The target is a HEAT repeat domain-containing protein from Bacillaceae.

Target sequence: MIYIKVEVKFMNRDQALFILRKYSPMPDEEDLTEGMIDEFASAIEYFGDNPDPSYIEAIMMTFSLDDLYGVYDHAVDVLRNFTNEQVIPHLIEAIQNKHERRRYWGTEIAKFFPDEKLISSLSTCINDPNEEIRAYAIFALNCIGHKSVLPMLHERLAKEQDEEVFEELKNAISKLEKI

Starting minibinder sequence: ELDEEFLEEAEEELLELLEESGNEREYDILKFKSSRYRRKIKKFKKKRVPFRFYNFLNFFYFRFARR

Folding the sequences together gives this model.
């Protein structure tokens, strides 16, 4: 609400894309400046006002692993304006990526695009070494609401050591069993 | 300003609004994200995490309010 510096009235597509490319990805927290945040926000606002599904990948490539400043919430909101069909191919690539950064954001975003097409890719993250990725994948699978994942959730529950992921597993199993 | 009590009140108001409007999926998403933010606030004790939580609540509310 408060500190939105709006100086973007004259941004064009080439300028917005240049900014996304410059920040692929954005710097981590310790190197992130207000100027960088403002510049990124301006590009995201442009694509919010000028939706083009051909730039979904470019937007997703800006996300750094360390999002303690909340700069990506607006970008995710912009992605939510696209259809499942437009976003899911990019989510599958991110969720199955060898780079932790990509899996983190693929699983984080997936809850906004529930679709059976994501089940296979999300299932590969149930046992991810990163507990946040496990939690995000489990929650996203629960949003999809397909009972076929129950065996995998039970198997993971039996060996899960992170207390909060354990609770998310119990919640997901409980809800899916009641369908 | 952005202390724990303020964030709890903001979250509760938004949860109530989502529940009253029958937005079950958005309600579940908000609860999940809020839980993850609270874990980060406790774990890292960094000033920016409460601010990120507040920004998320604002964007979530704004999307809902726009319909």
């Amino acid at each position: 609400m408060i500190y939105i510096k709006v100086e973007v009235k004259f941004m064009n597509r080439d300028q917005a894309l240049f900014i996304l490319r410059k920040y692929s990805p954005m710097p981590d927290e310790e190197d992130l400046t207000e100027g960088m945040i403002d510049e990124f926000a301006s590009a995201i606002e442009y694509f919010g006002d000028n939706p083009d599904p051909s730039y979904i990948e470019a937007i997703m490539m800006t996300f750094s692993l360390d999002d303690l400043y909340g700069v990506y919430d607006h970008a995710v909101d912009v992605l939510r304006n696209f259809t499942n069909e437009q976003v899911i191919p990019h989510l599958i690539e991110a969720i199955q990526n060898k780079h932790e950064r990509r899996r983190y954001w693929g699983t984080e975003i997936a809850k906004f695009f529930p679709d059976e097409k994501l089940i296979s890719s999300l299932s590969t993250c149930i046992n991810d070494p990163n507990e946040e990725i496990r939690a995000y994948a489990i929650f996203a699978l629960n949003c999809i609401g397909h009972k076929s994942v129950l065996p995998m959730l039970h198997e993971r529950l039996a060996k899960e050591q992170d207390e909060e992921v354990f609770e998310e597993l119990k919640n997901a199993i409980s809800k899916l069993e009641k369908i | 300003e952005l202390d724990e009590e303020f964030l709890e009140e903001a979250e509760e108001e938004l949860l109530e609004l989502l529940e009253e409007s029958g937005n079950e999926r958005e309600y579940d998403i908000l609860k999940f994200k809020s839980s993850r933010y609270r874990r980060k606030i406790k774990k890292f004790k960094k000033k920016r995490v409460p601010f990120r939580f507040y920004n998320f609540l604002n964007f979530f509310y704004f999307r809902f309010a726009r319909r």

Every structure and binding outcome described here is computationally predicted rather than measured.

The first mutant, I29Y/F32I/F56R, shows a large decrease in predicted affinity relative to the starting design, its parent. In the parent, binder I29 and F32 cover neighbouring patches around target F139, while binder F56 rests against target D73. The mutant cannot be placed reliably on the target. Reshaping the nonpolar pair may spoil its fit, but that effect cannot be separated from the new charge at position 56.

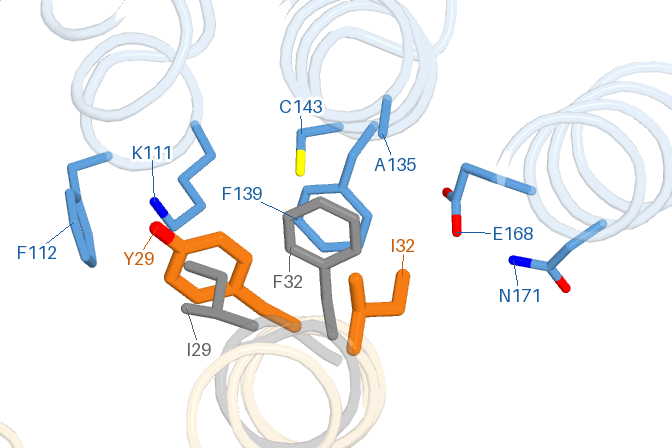
I29Y/F32I laid onto the parent's pose near target K111, F112, A135 and F139, with old side chains gray, new ones orange and target residues blue. Here and below, any dashes link polar atoms that lie close in one sampled model; some don't hold up in repeat predictions, and the text doesn't count them.

With D28W/R52L/R63L, predicted affinity also decreases sharply. The substitutions remove the charges that form salt bridges to target K175, D67 and D77, respectively, and leucine cannot reproduce the arginines' hydrogen bonds to the target backbone. No dependable binding mode emerges to show which loss matters most.

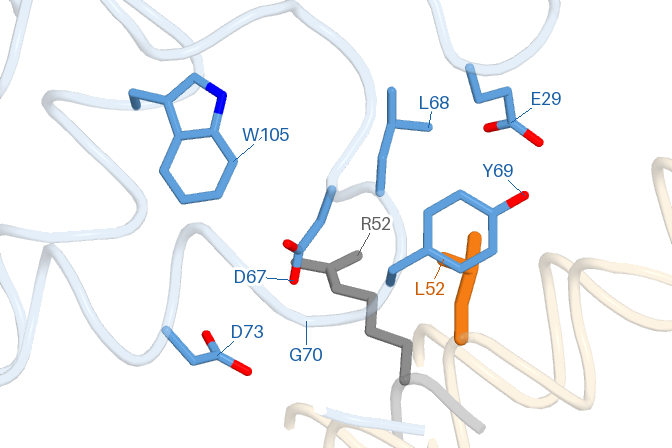
R52L beside target D67, L68, Y69 and G70.

R25L/F32I/R63H greatly decreases predicted affinity. In the parent, R25 hydrogen-bonds to the backbone of target F112, and R63 engages target D77, R80 and N81. The mutant's placement is again uncertain. Since both mutants containing F32I behave this way, a branched aliphatic chain may be a poor replacement for the flat ring, although neither isolates the substitution.

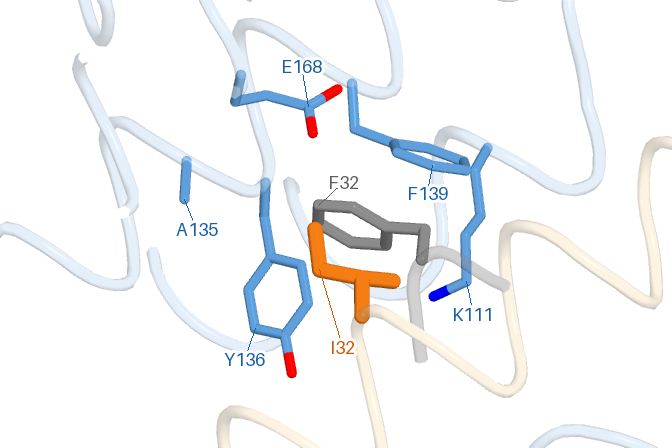
F32I among target A135, Y136, F139 and E168.

Predicted affinity decreases for E26Q/Y37H/F59H. Neutral Q26 gives up the salt bridge to target R80, and H59 only grazes target H74, where phenylalanine lies against both D73 and H74. The binder shifts, and its H37 and K40 meet target Y69, apparently without making up for these losses.

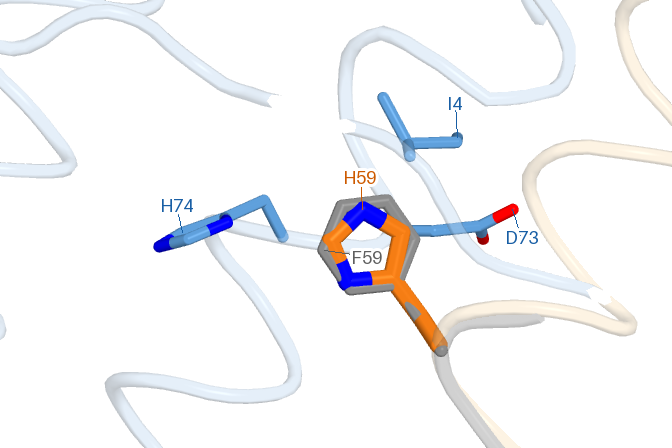
F59H near target D73 and H74.

F56V/F59I/R63E likewise decreases predicted affinity. Binder I59 still touches target D73, but the shorter V56 has no lasting contact. E63 replaces the arginine's polar network with an acidic group near target D77, a plausibly unfavorable pairing. The salt bridge from binder K33 to target E108 also disappears.

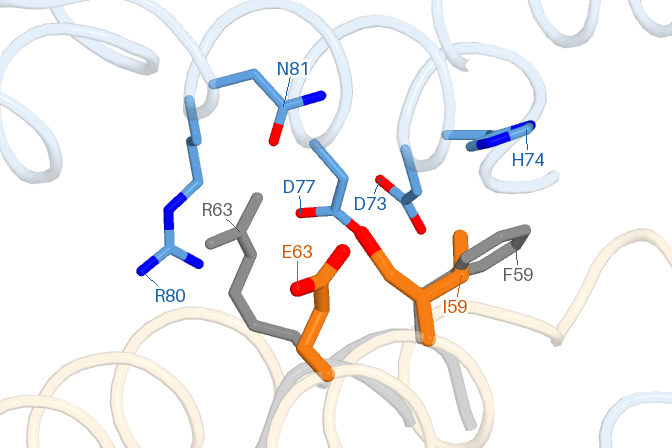
R63E and F59I with target D73, H74, D77, R80 and N81.

For R36N/R52K/N55F, the result is a decrease in predicted affinity. N36 loses the salt bridges to target E131 and E164 and scarcely reaches target Y136. In a shifted pose, binder K52 leaves the target's D67–G70 loop to pair with target E29, while binder F55 settles against target G70. These new contacts seem to be insufficient compensation.

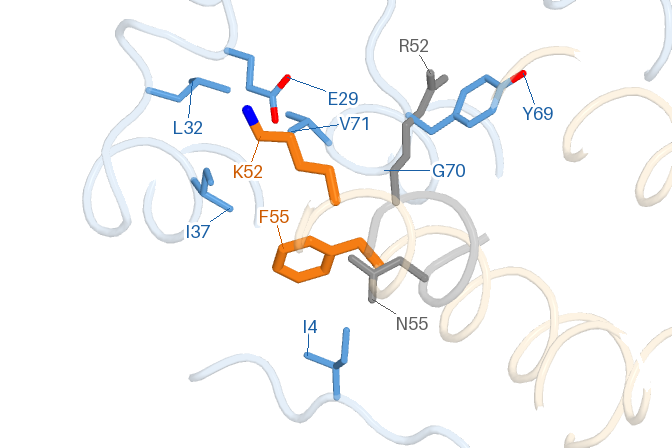
R52K/N55F near target E29, Y69 and G70.

E1M/R36M/F59L increases predicted affinity and becomes the parent. Binder M36 also forfeits the arginine's salt bridges, but unlike asparagine it lies against target E132, A135 and Y136, suggesting that a flexible nonpolar chain suits this patch. Binder L59 keeps the contacts with target D73 and H74 and adds Y3. Binder M1 makes no persistent contact, so positions 36 and 59 are the likelier contributors, though neither is tested alone.

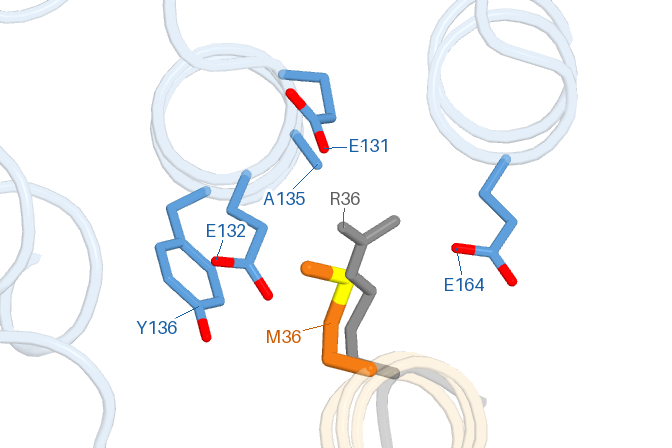
R36M among target E131, E132, A135, Y136 and E164.

F44N/R48M/R52Y leaves predicted affinity essentially unchanged, and the parent is retained. Binder positions 44 and 46 lose contact with target L68, but M48 still meets target Y69, and Y52 lies along target D67, L68 and Y69. This target loop appears to accept uncharged partners in place of the arginines.

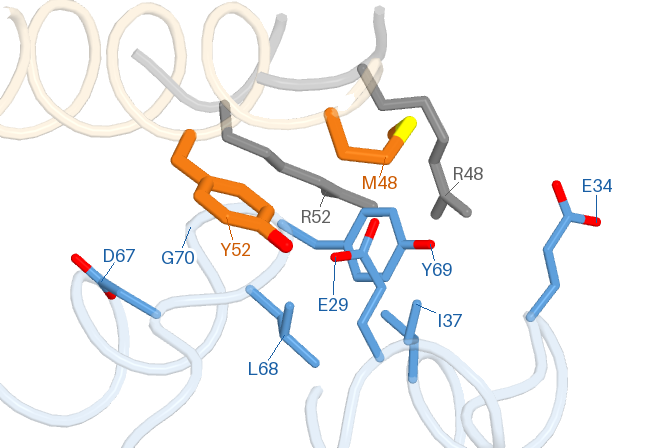
R52Y and R48M beside target D67, L68 and Y69.

Predicted affinity is also about the same with F44K/N58S/L59F, which is not carried forward. The pose moves, and binder K44 trades packing against target L68 for a salt bridge to target D66. S58 releases the target's N-terminal residues, and F59 keeps contact with target H74. Either the new charge pair offsets the losses or those contacts contribute little.

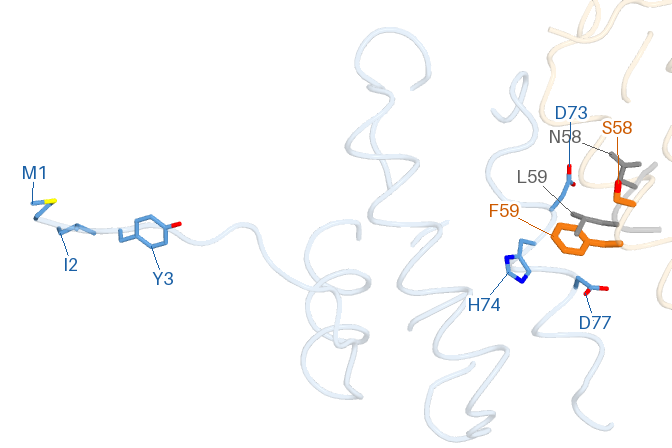
L59F and N58S with target M1, I2, Y3 and H74.

With K40R/K47E/R52A, predicted affinity increases, and all three substitutions pass into the new parent. Their own contacts do not explain the gain: R40 loses the lysine's hydrogen bond to target Y104, E47 has no stable partner, and A52 touches only target Y69. Elsewhere, binder Y37 gains a hydrogen bond to target D73 and binder R48 a salt bridge to target E29. The benefit may therefore be indirect, even though binder K33 now lies near the like-charged target K111.

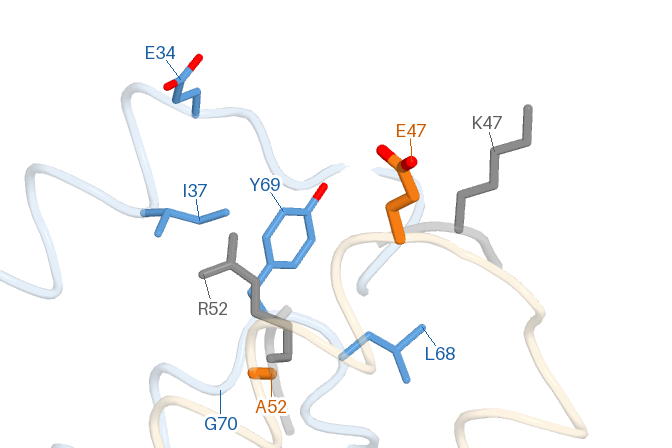
R52A and K47E with target L68, Y69 and G70.

K33D/K42R/R63K decreases predicted affinity from this new level. Binder D33 pairs with target K111, but loses the salt bridges to target D73 and E108 and now faces the negative charge of E108. K63 retains the salt bridge to target D77 without the arginine's hydrogen bonds to the D77 backbone and N81. Together with reduced packing by binder F56 and L59, these losses seem to outweigh a new bridge from R42 to target E164.

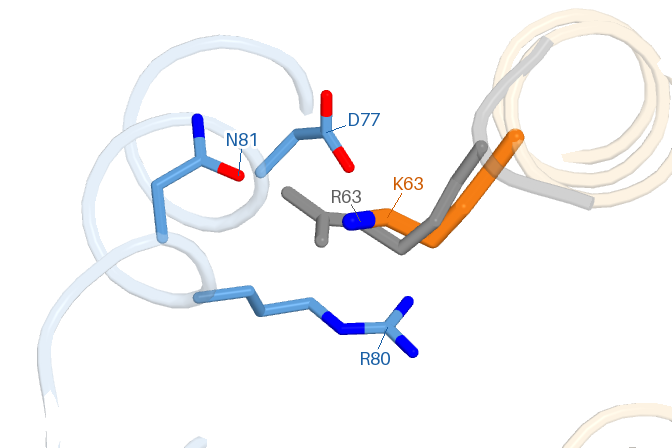
R63K beside target D77, R80 and N81.

A large decrease in predicted affinity follows I29S/R39Q/L59S. Neutral Q39 cannot maintain the arginine's salt bridges to the target's acidic cluster of E131, E132, D162 and E164. S29 no longer reaches target F112 or F139, and S59 merely brushes target D73. Charge pairing and nonpolar packing are lost together, and either could account for the result.

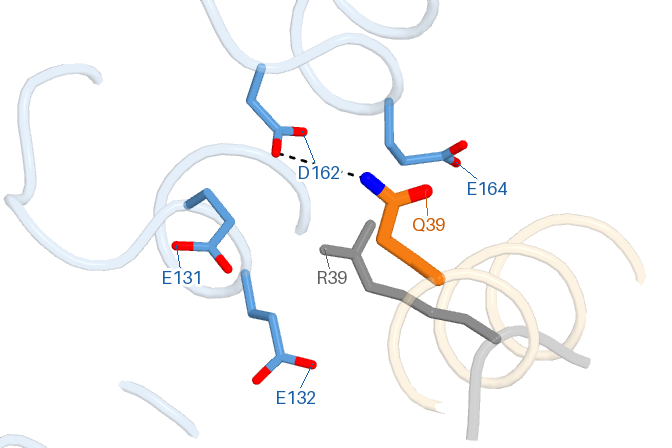
R39Q facing target E131, E132, D162 and E164.

Predicted affinity decreases with D28S/F32Y/F60L. Binder S28 loses the salt bridge to target K175, while Y32 keeps target Y136 and F139 but loses A135 and E168. Binder M36 and R39 also shed contacts, so the added hydroxyl may disturb the seating of this helix. Position 60 remains marginal to the interface with either side chain.

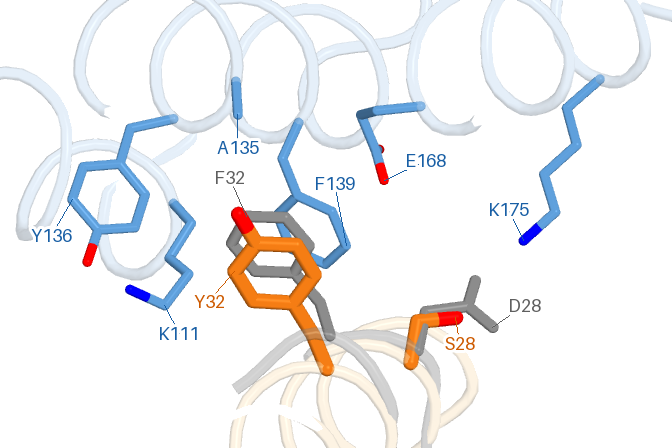
F32Y and D28S near target A135, Y136, F139, E168 and K175.

F32W/R39K/L59W produces a steep decrease in predicted affinity. No reliable complex is obtained, so the new contacts are unknown. Tryptophan may be too bulky for the sites that binder F32 and L59 occupy, and lysine may span the acidic cluster less well than arginine's broad guanidinium group.

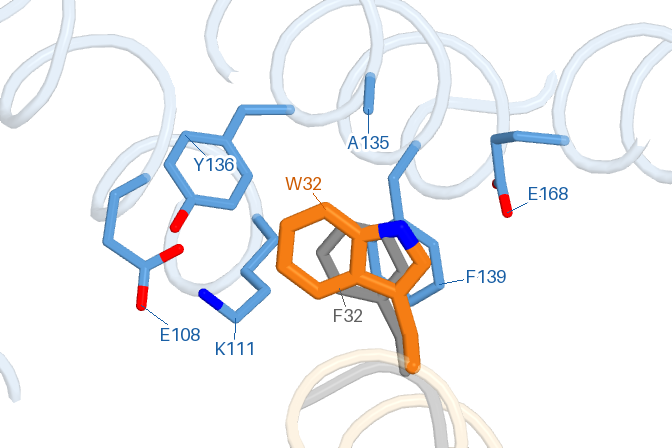
F32W among target A135, Y136, F139 and E168.

For M36F/V49W/L59N, predicted affinity decreases greatly. Binder F36 contacts target D67 instead of E132 and Y136, W49 meets target Y69 instead of L68, and polar N59 hardly reaches target D73. Binder F32 also loses target A135, and R39 its bridge to target E131, suggesting that the larger rings may unsettle neighbouring contacts.

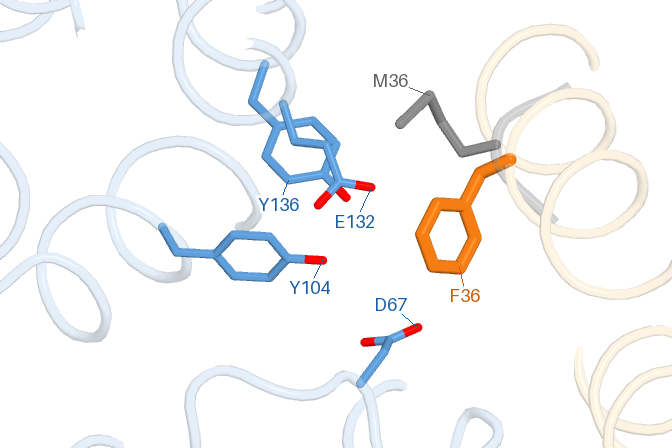
M36F with target D67, Y104, E132 and Y136.

The best design overall combines E1M/R36M/F59L with K40R/K47E/R52A, and its predicted affinity is far higher than that of the starting design.

Final sequence: MLDEEFLEEAEEELLELLEESGNEREYDILKFKSSMYRRRIKKFKKERVPFAFYNFLNLFYFRFARR

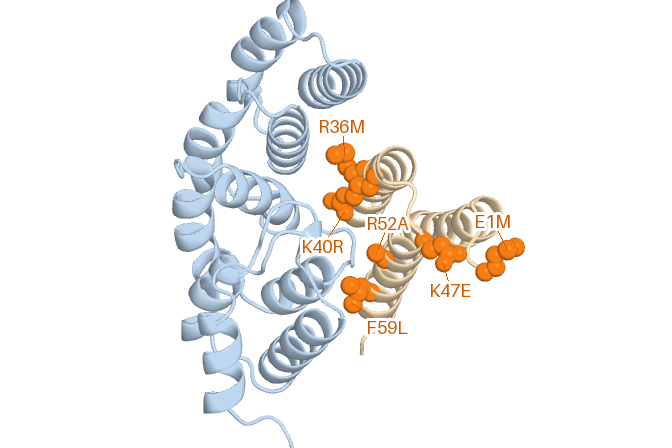
The final complex, with the target pale blue, the binder pale orange and side chains that differ from the start shown as orange spheres.

The predictions favor a binder that surrounds closely fitted nonpolar contacts with complementary charges, although each positional preference is inferred from substitutions made in groups. On the binder's second helix, they favor isoleucine at 29 and phenylalanine at 32 against the target surface formed by F112, A135, Y136 and F139, with a flexible methionine at 36 alongside. Around these, the preferred pairings are binder R39 with the acidic cluster, K33 with target D73 and E108, E26 with target R80, and D28 with target K175. On the third helix, they favor F56 and a medium-sized nonpolar residue at 59, leucine or phenylalanine, over target D73 and H74, together with arginine at 63 to engage target D77 and N81. The binder positions facing target L68 and Y69 appear more tolerant, and alanine suffices at 52. The changes to avoid, as modelled, are replacing F32 or R63, removing or reversing the paired charges, placing an aromatic ring at 29 or 36, shrinking 29 to serine, and putting a polar residue or tryptophan at 59.